# A minibinder against a DUF559 domain protein

The starting design is a 66-residue helical minibinder that rests its first and third helices against the target, a DUF559 domain-containing protein from Xanthocytophaga.

Target sequence: MDESNKLPFNPALQELTQYLRDFSSNAEIVLWNRIKDKQLGVDFSWQHPIGDFVFTFFCKEKRLAIEIESDAHTHPDAYFSSVQKQEALKDYNIRVIQLREEDIVKDVEKAVKLIKSSLT

Starting binder: GPPKKPMTKKDFYKVVKFVAKLVKEGLSPDLILGKVIDMLEKEGVDTEPIKDKLKSIVELLYRLFQ

The predicted pose of the binder on its target:
Amino acid sequence: MDESNKLPFNPALQELTQYLRDFSSNAEIVLWNRIKDKQLGVDFSWQHPIGDFVFTFFCKEKRLAIEIESDAHTHPDAYFSSVQKQEALKDYNIRVIQLREEDIVKDVEKAVKLIKSSLT
Amino acid sequence: GPPKKPMTKKDFYKVVKFVAKLVKEGLSPDLILGKVIDMLEKEGVDTEPIKDKLKSIVELLYRLFQ
């Protein structure tokens, strides 16, 4: 659909996406290996820019973003950024699943099952 | 002190936030890079292997935030 292909983004963020992949966490890599190549029936992109934000994984077809939060606790940055992201996401009709890093590492198939249920 | 560590994604996000602040304060990219390296070294990050990469990152972030 044309609507999903017209999400604006800052071009400088696109240049930063490879650096974000270079510094990816183990949880991020483990989950990517399970969702890449349409393994769940839809295409996900890794480190996808929308507006002034980059999302860890994004499915354009379903307008679904996946974020992986660090385990310890919510930082002021994460809270502030999360709030601004949610306001921006409302303008683009994007849903967000937040997954904990430790849950992915412990049981990636459980995380995949949650993602699958959100795709329908 | 403890041995130096590689830069993580958490460190990368700290750099992004720090550069945004310094750009708003009007610092030049070269001065920003120096301050970023200092911040990462204080966190125990080994910046020498990634110094050219950090320069590229700071230059991109400078364009993003100015």

All structures and binding effects here are model predictions, and none has been measured in an experiment.

The binder's M7, F12, Y13, I57, L60 and L61 cover a largely hydrophobic patch formed by the target's L16, Y19, L20 and F23, while the binder's L64 reaches the target's N10 and A12. Around this patch, the binder's K9, K53 and R63 form salt bridges with the target's E28, D22 and E15, respectively. Each mutant is made from the current lead, initially the starting design, and compared with it.

## The hydrophobic patch

The mutation L60R replaces a helix 3 leucine that lies against the target's E15, L16 and Y19. Predicted binding holds about steady, and the current lead stays. The arginine only grazes the target's E15 and Y19, while the binder's R63 loses its salt bridge and L64 its contact with the target's N10. The contacts do not explain why these losses cost so little.

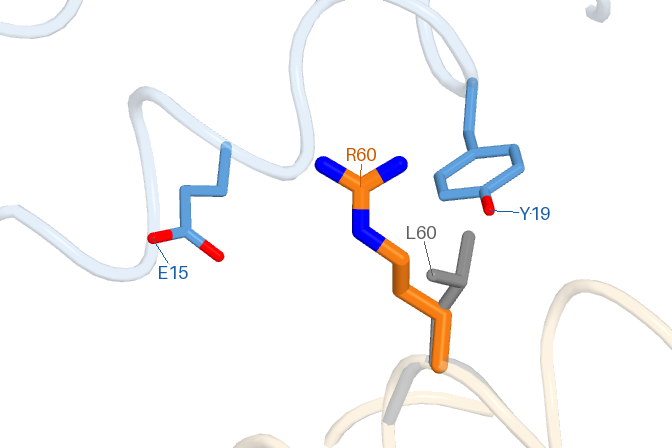
L60R near the target's E15 and Y19, with the old binder laid onto the new pose; in close-ups the old side chain is gray, the new one orange and target residues blue. Here and below, any dashes link polar atoms that lie close in one sampled model; the text goes by what most predictions agree on, which may be fewer bonds.

L60R/L61K combines that change with one at the next leucine, which touches the target's L16. In this binder, the pair sharply reduces predicted binding. The mutant has no reliable placement on the target. Since L60R alone is tolerated, L61K is the likely cause, perhaps because it puts a charge against a hydrophobic surface.

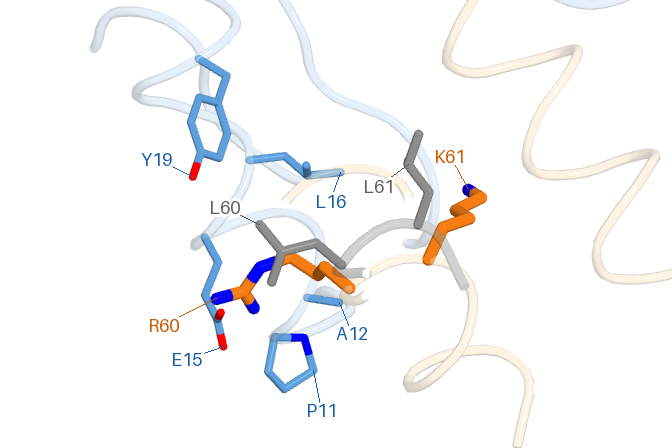
L60R/L61K laid onto the earlier pose, near the target's P11, A12, E15, L16 and Y19.

F12W/K17A alters helix 1, where F12 nestles among the target's Y19, L20 and F23, and K17 brushes the target's D77. With these mutations, predicted affinity falls steeply. No dependable binding arrangement emerges. Tryptophan may be too bulky for the phenylalanine's place, but its effect cannot be separated from that of removing the lysine.

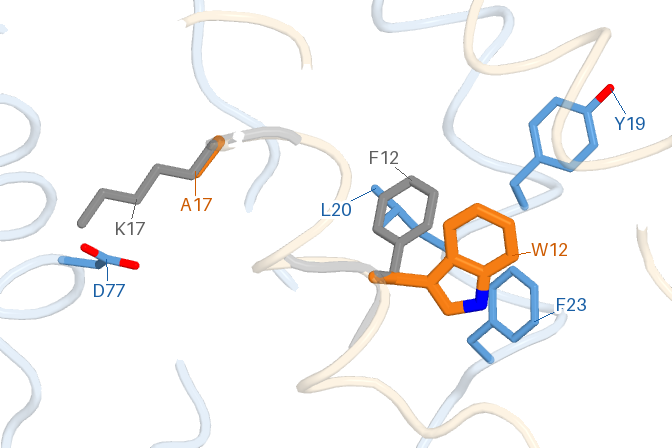
F12W/K17A laid onto the earlier pose, near the target's Y19, L20, F23 and D77.

## The acidic rim and its neighbors

K53L changes a helix 3 lysine that lies along the target's Y19 and F23 and forms a salt bridge with its D22. It would seem from the prediction that this leaves affinity lower. The mutant's position on the target is uncertain. Leucine is hydrophobic enough for the aromatic rings but cannot pair with aspartate, which suggests that the charge matters.

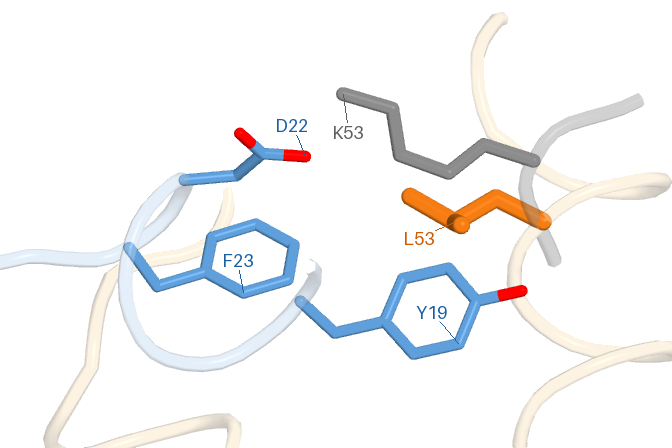
K53L beside the target's Y19, D22 and F23.

K53G removes the same side chain altogether. The binder's modelled grip is thereby greatly loosened, and it finds no settled position. Glycine offers neither the charge nor the hydrocarbon stem, and it tends to destabilize helices, any of which could contribute.

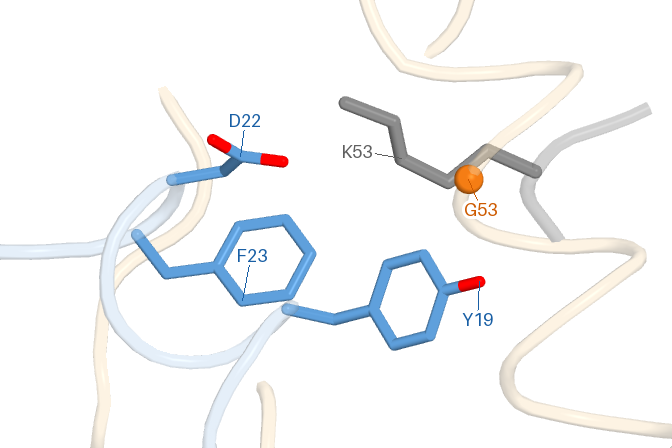
K53G beside the target's Y19, D22 and F23.

K9Q/L64A changes both binding helices. K9 lies against the target's F23, shares a backbone hydrogen bond with it and pairs with the target's E28, while L64 touches the target's N10 and A12. Predicted binding deteriorates versus the current lead. The binder shifts, with Q9 hydrogen bonding to the target's Q47 and A64 scarcely reaching its A12. Losing the salt bridge and shrinking the leucine are both plausible costs.

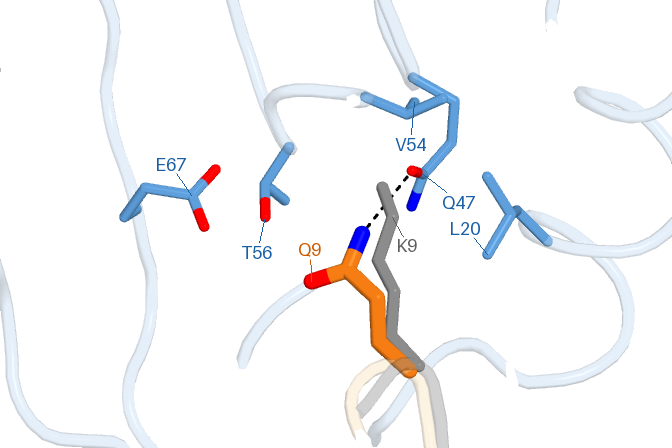
K9Q near the target's L20, Q47, V54, T56 and E67, with the old binder laid onto the new pose.

K9R swaps the lysine that meets the target's F23 and E28 for another basic residue. In this binder, it boosts predicted binding, and the mutant becomes the current lead. R9 keeps the salt bridge, lies against the target's L20 and hydrogen bonds to the backbone of both L20 and F23. Arginine's broad guanidinium group can serve several acceptors at once, which probably explains the gain. Elsewhere, the binder's L60 picks up the target's A12, and L64 loses the target's N10.

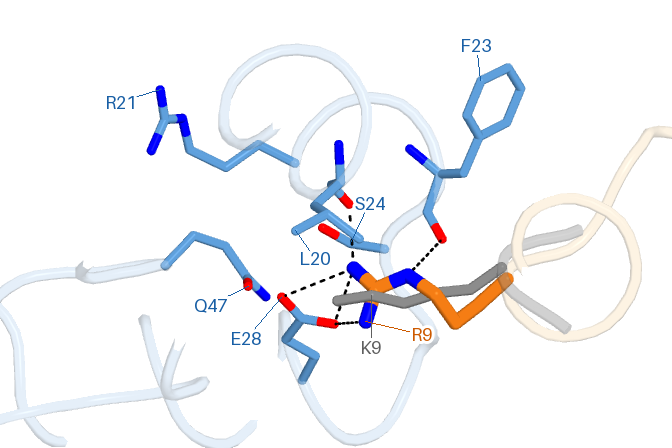
K9R among the target's L20, R21, F23, S24, E28 and Q47.

## The end of helix 3

L61F replaces a leucine that, in the current lead, only skims the target's L16. With this mutation, affinity is predicted to increase, so it is carried forward alongside K9R. F61 sits against the target's L16 and F80, although the binder's I57 loses touch with the target's F23. The larger ring seems to fill space that leucine leaves open, linking the target's helix to its loop around F80.

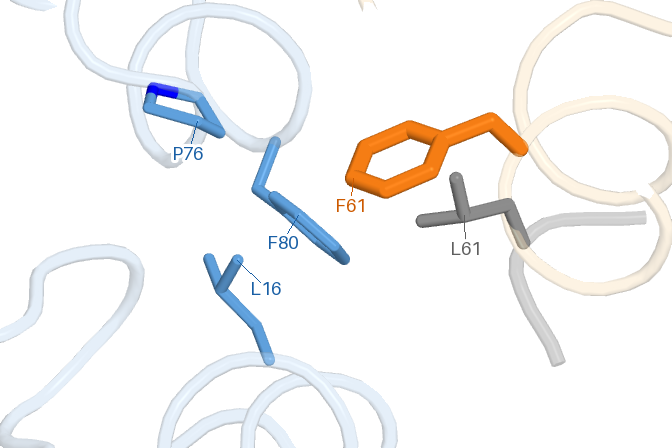
L61F near the target's L16, P76 and F80.

F65H changes the binder's next-to-last residue, which now rests against the target's Y79. It would seem that this mutation leaves predicted affinity far lower. The model cannot place the mutant with confidence. Giving up the phenylalanine's contact may hurt in this setting, but the contacts do not show why the effect is so large.

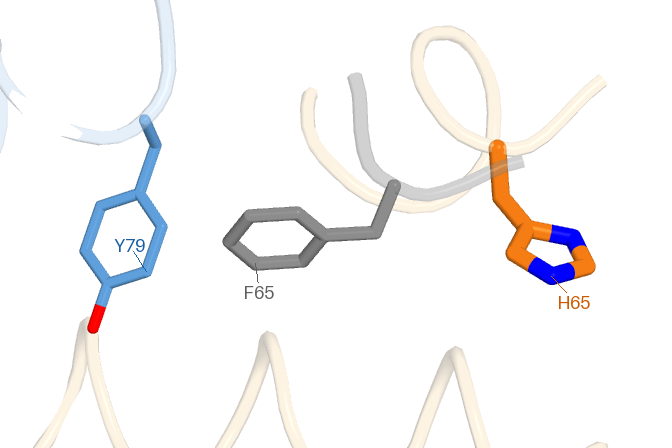
F65H laid onto the earlier pose, beside the target's Y79.

## Contacts along both helices

R9I replaces the arginine that engages the target's L20, F23 and E28. The binder's computed grip is thereby much weakened, and no trustworthy arrangement remains. Isoleucine is short and branched, with no side-chain donor or charge, so it presumably leaves both the glutamate and the backbone carbonyls without their partner.

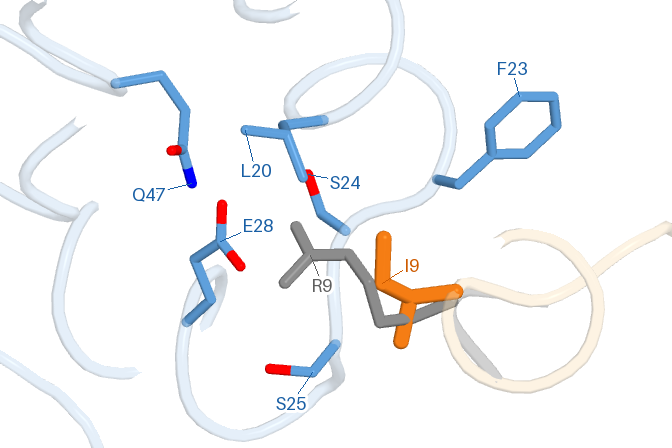
R9I laid onto the earlier pose, near the target's L20, F23, S24, S25, E28 and Q47.

K53H returns to the lysine spanning the target's Y19, F23 and D22. Predicted binding deteriorates severely versus the current lead. How the mutant would sit is unclear. Histidine is shorter and mostly uncharged at neutral pH, so, like leucine and glycine, it probably cannot replace the salt bridge.

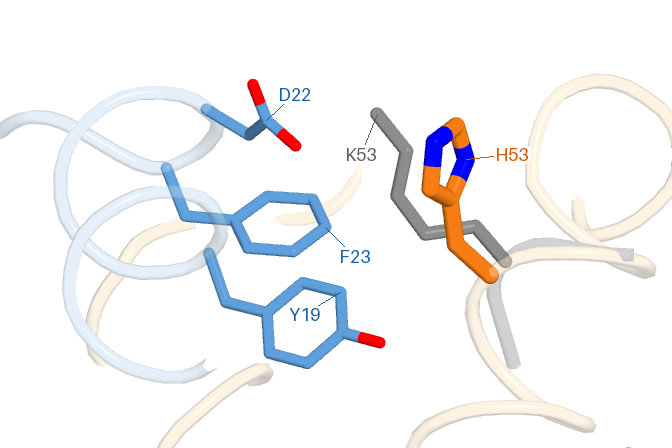
K53H laid onto the earlier pose, beside the target's Y19, D22 and F23.

L64K changes a leucine that has come to lie against the target's Y79. In this binder, it reduces predicted binding drastically. The mutant lacks a convincing docked position. A flexible, charged lysine is likely a poor substitute for compact hydrophobic contact with the ring.

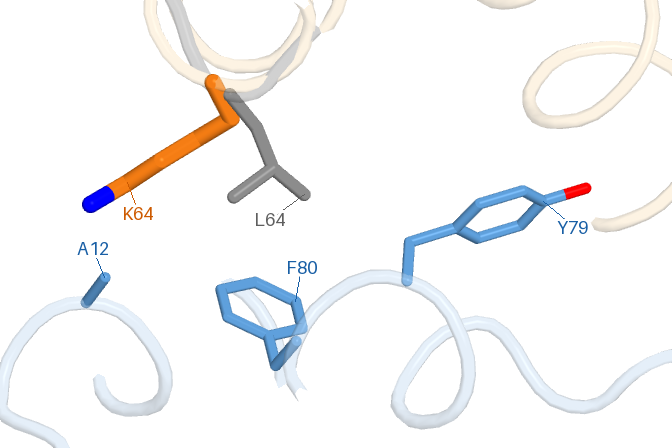
L64K laid onto the earlier pose, near the target's A12, Y79 and F80.

K10S/F12S replaces a lysine with no lasting target contact and the phenylalanine now surrounded by the target's L16, Y19, L20 and F23. With these mutations, affinity is expected to drop a long way. The model settles on no clear complex. A small polar serine at position 12 would leave the patch uncovered, making F12S the likelier cause, though neither mutation is tested alone.

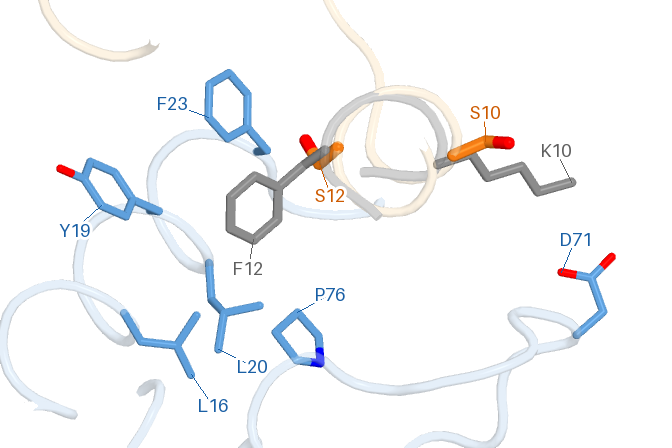
K10S/F12S laid onto the earlier pose, near the target's L16, Y19, L20, F23, D71 and P76.

L60Y puts an aromatic ring in place of a leucine currently touching the target's E15 and Y19. It would seem that this leaves modelled affinity much lower. The binder moves, and Y60 makes only a glancing contact with the target's A12. Since a flexible arginine is tolerated here in the starting design, the trouble may be tyrosine's rigid bulk.

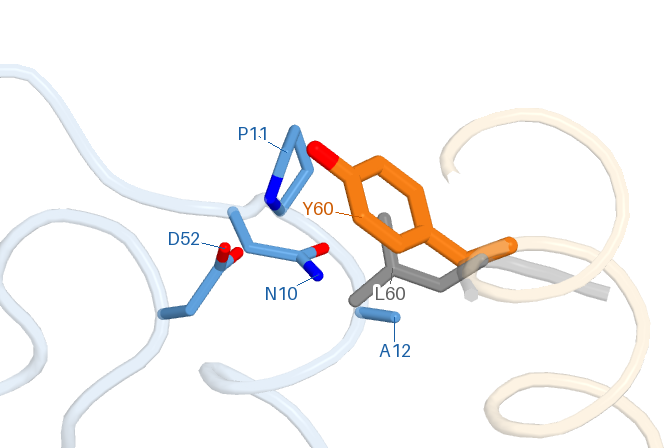
L60Y near the target's N10, P11, A12 and D52, with the old binder laid onto the new pose.

## Helix 1 and the target's D77 loop

A20G/F65H changes a helix 1 alanine with no consistent target contact, together with the phenylalanine resting on the target's Y79. The binder's predicted grip is thereby tightened, and both mutations join the current lead. H65 hydrogen bonds to the target's D77, which the binder's V16 now also touches, while G20 stays out of steady contact.

Because F65H alone fares so badly, the histidine's effect evidently depends on A20G. Glycine might let helix 1 adjust so that the histidine can reach the aspartate, but the contacts do not establish this, and A20G is not tested alone.

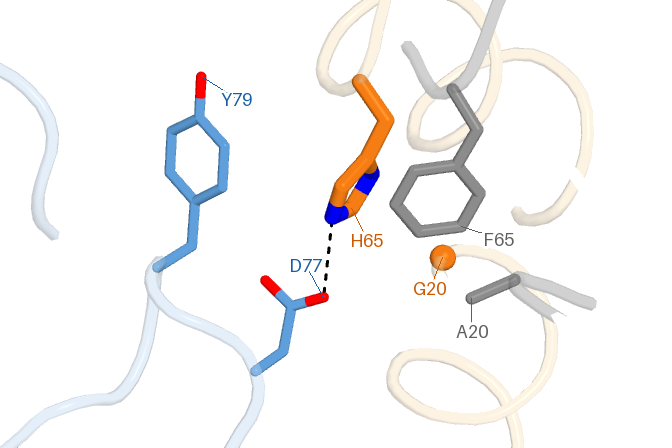
A20G/F65H with the target's D77 and Y79.

K21R changes a helix 1 lysine that has no regular partner on the target. Predicted binding deteriorates versus the current lead, which is retained. R21 finds no partner either, while the binder's L64 gains a backbone hydrogen bond with the target's Y79, and H65 comes to touch that tyrosine. These contacts do not account for the decline.

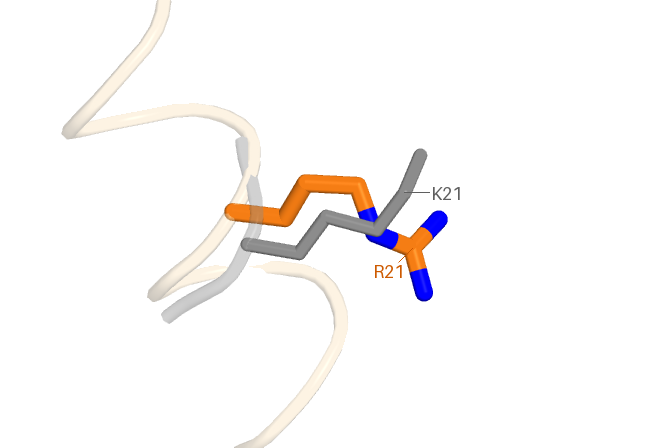
K21R, with no target residue close enough to be drawn.

## The resulting interface

The best design overall carries K9R/A20G/L61F/F65H. It is predicted to bind far better than the starting design, with a confidently modelled interface.

Final binder: GPPKKPMTRKDFYKVVKFVGKLVKEGLSPDLILGKVIDMLEKEGVDTEPIKDKLKSIVELFYRLHQ

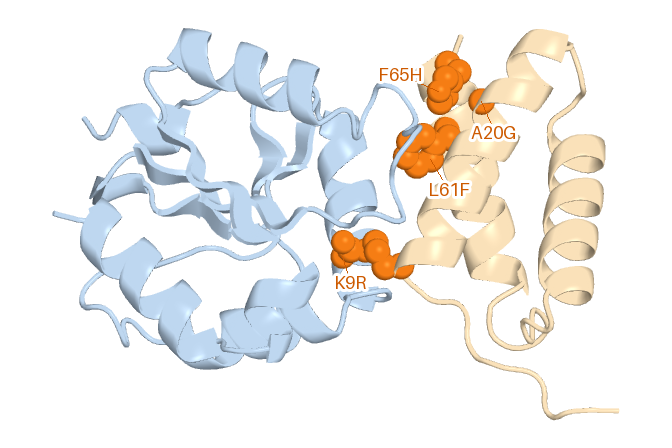
The whole final complex, with the target pale blue, the binder pale orange and side chains that differ from the start shown as orange spheres.

The predictions favor a hydrophobic center that covers the target's L16, Y19, L20, F23 and F80. Phenylalanines at binder positions 12 and 61 supply much of it, with L60 against the target's helix and L64 against its Y79. The binder's M7, Y13, V16 and I57 add further contact, though they are never varied.

At the rim, the predictions favor long, positively charged side chains: arginine at binder position 9 for the target's E28 and nearby backbone, and lysine at 53 for its D22. The binder's R63 also pairs with the target's E15, and K17 hydrogen bonds to the backbone of the target's H75. Histidine at 65 suits the target's D77, but is favored only together with glycine at 20.

The predictions argue against removing the charge at binder position 9 or 53, putting lysine at 61 or 64, or placing tyrosine at 60. Replacing F12 also looks risky, although that evidence comes only from double mutants.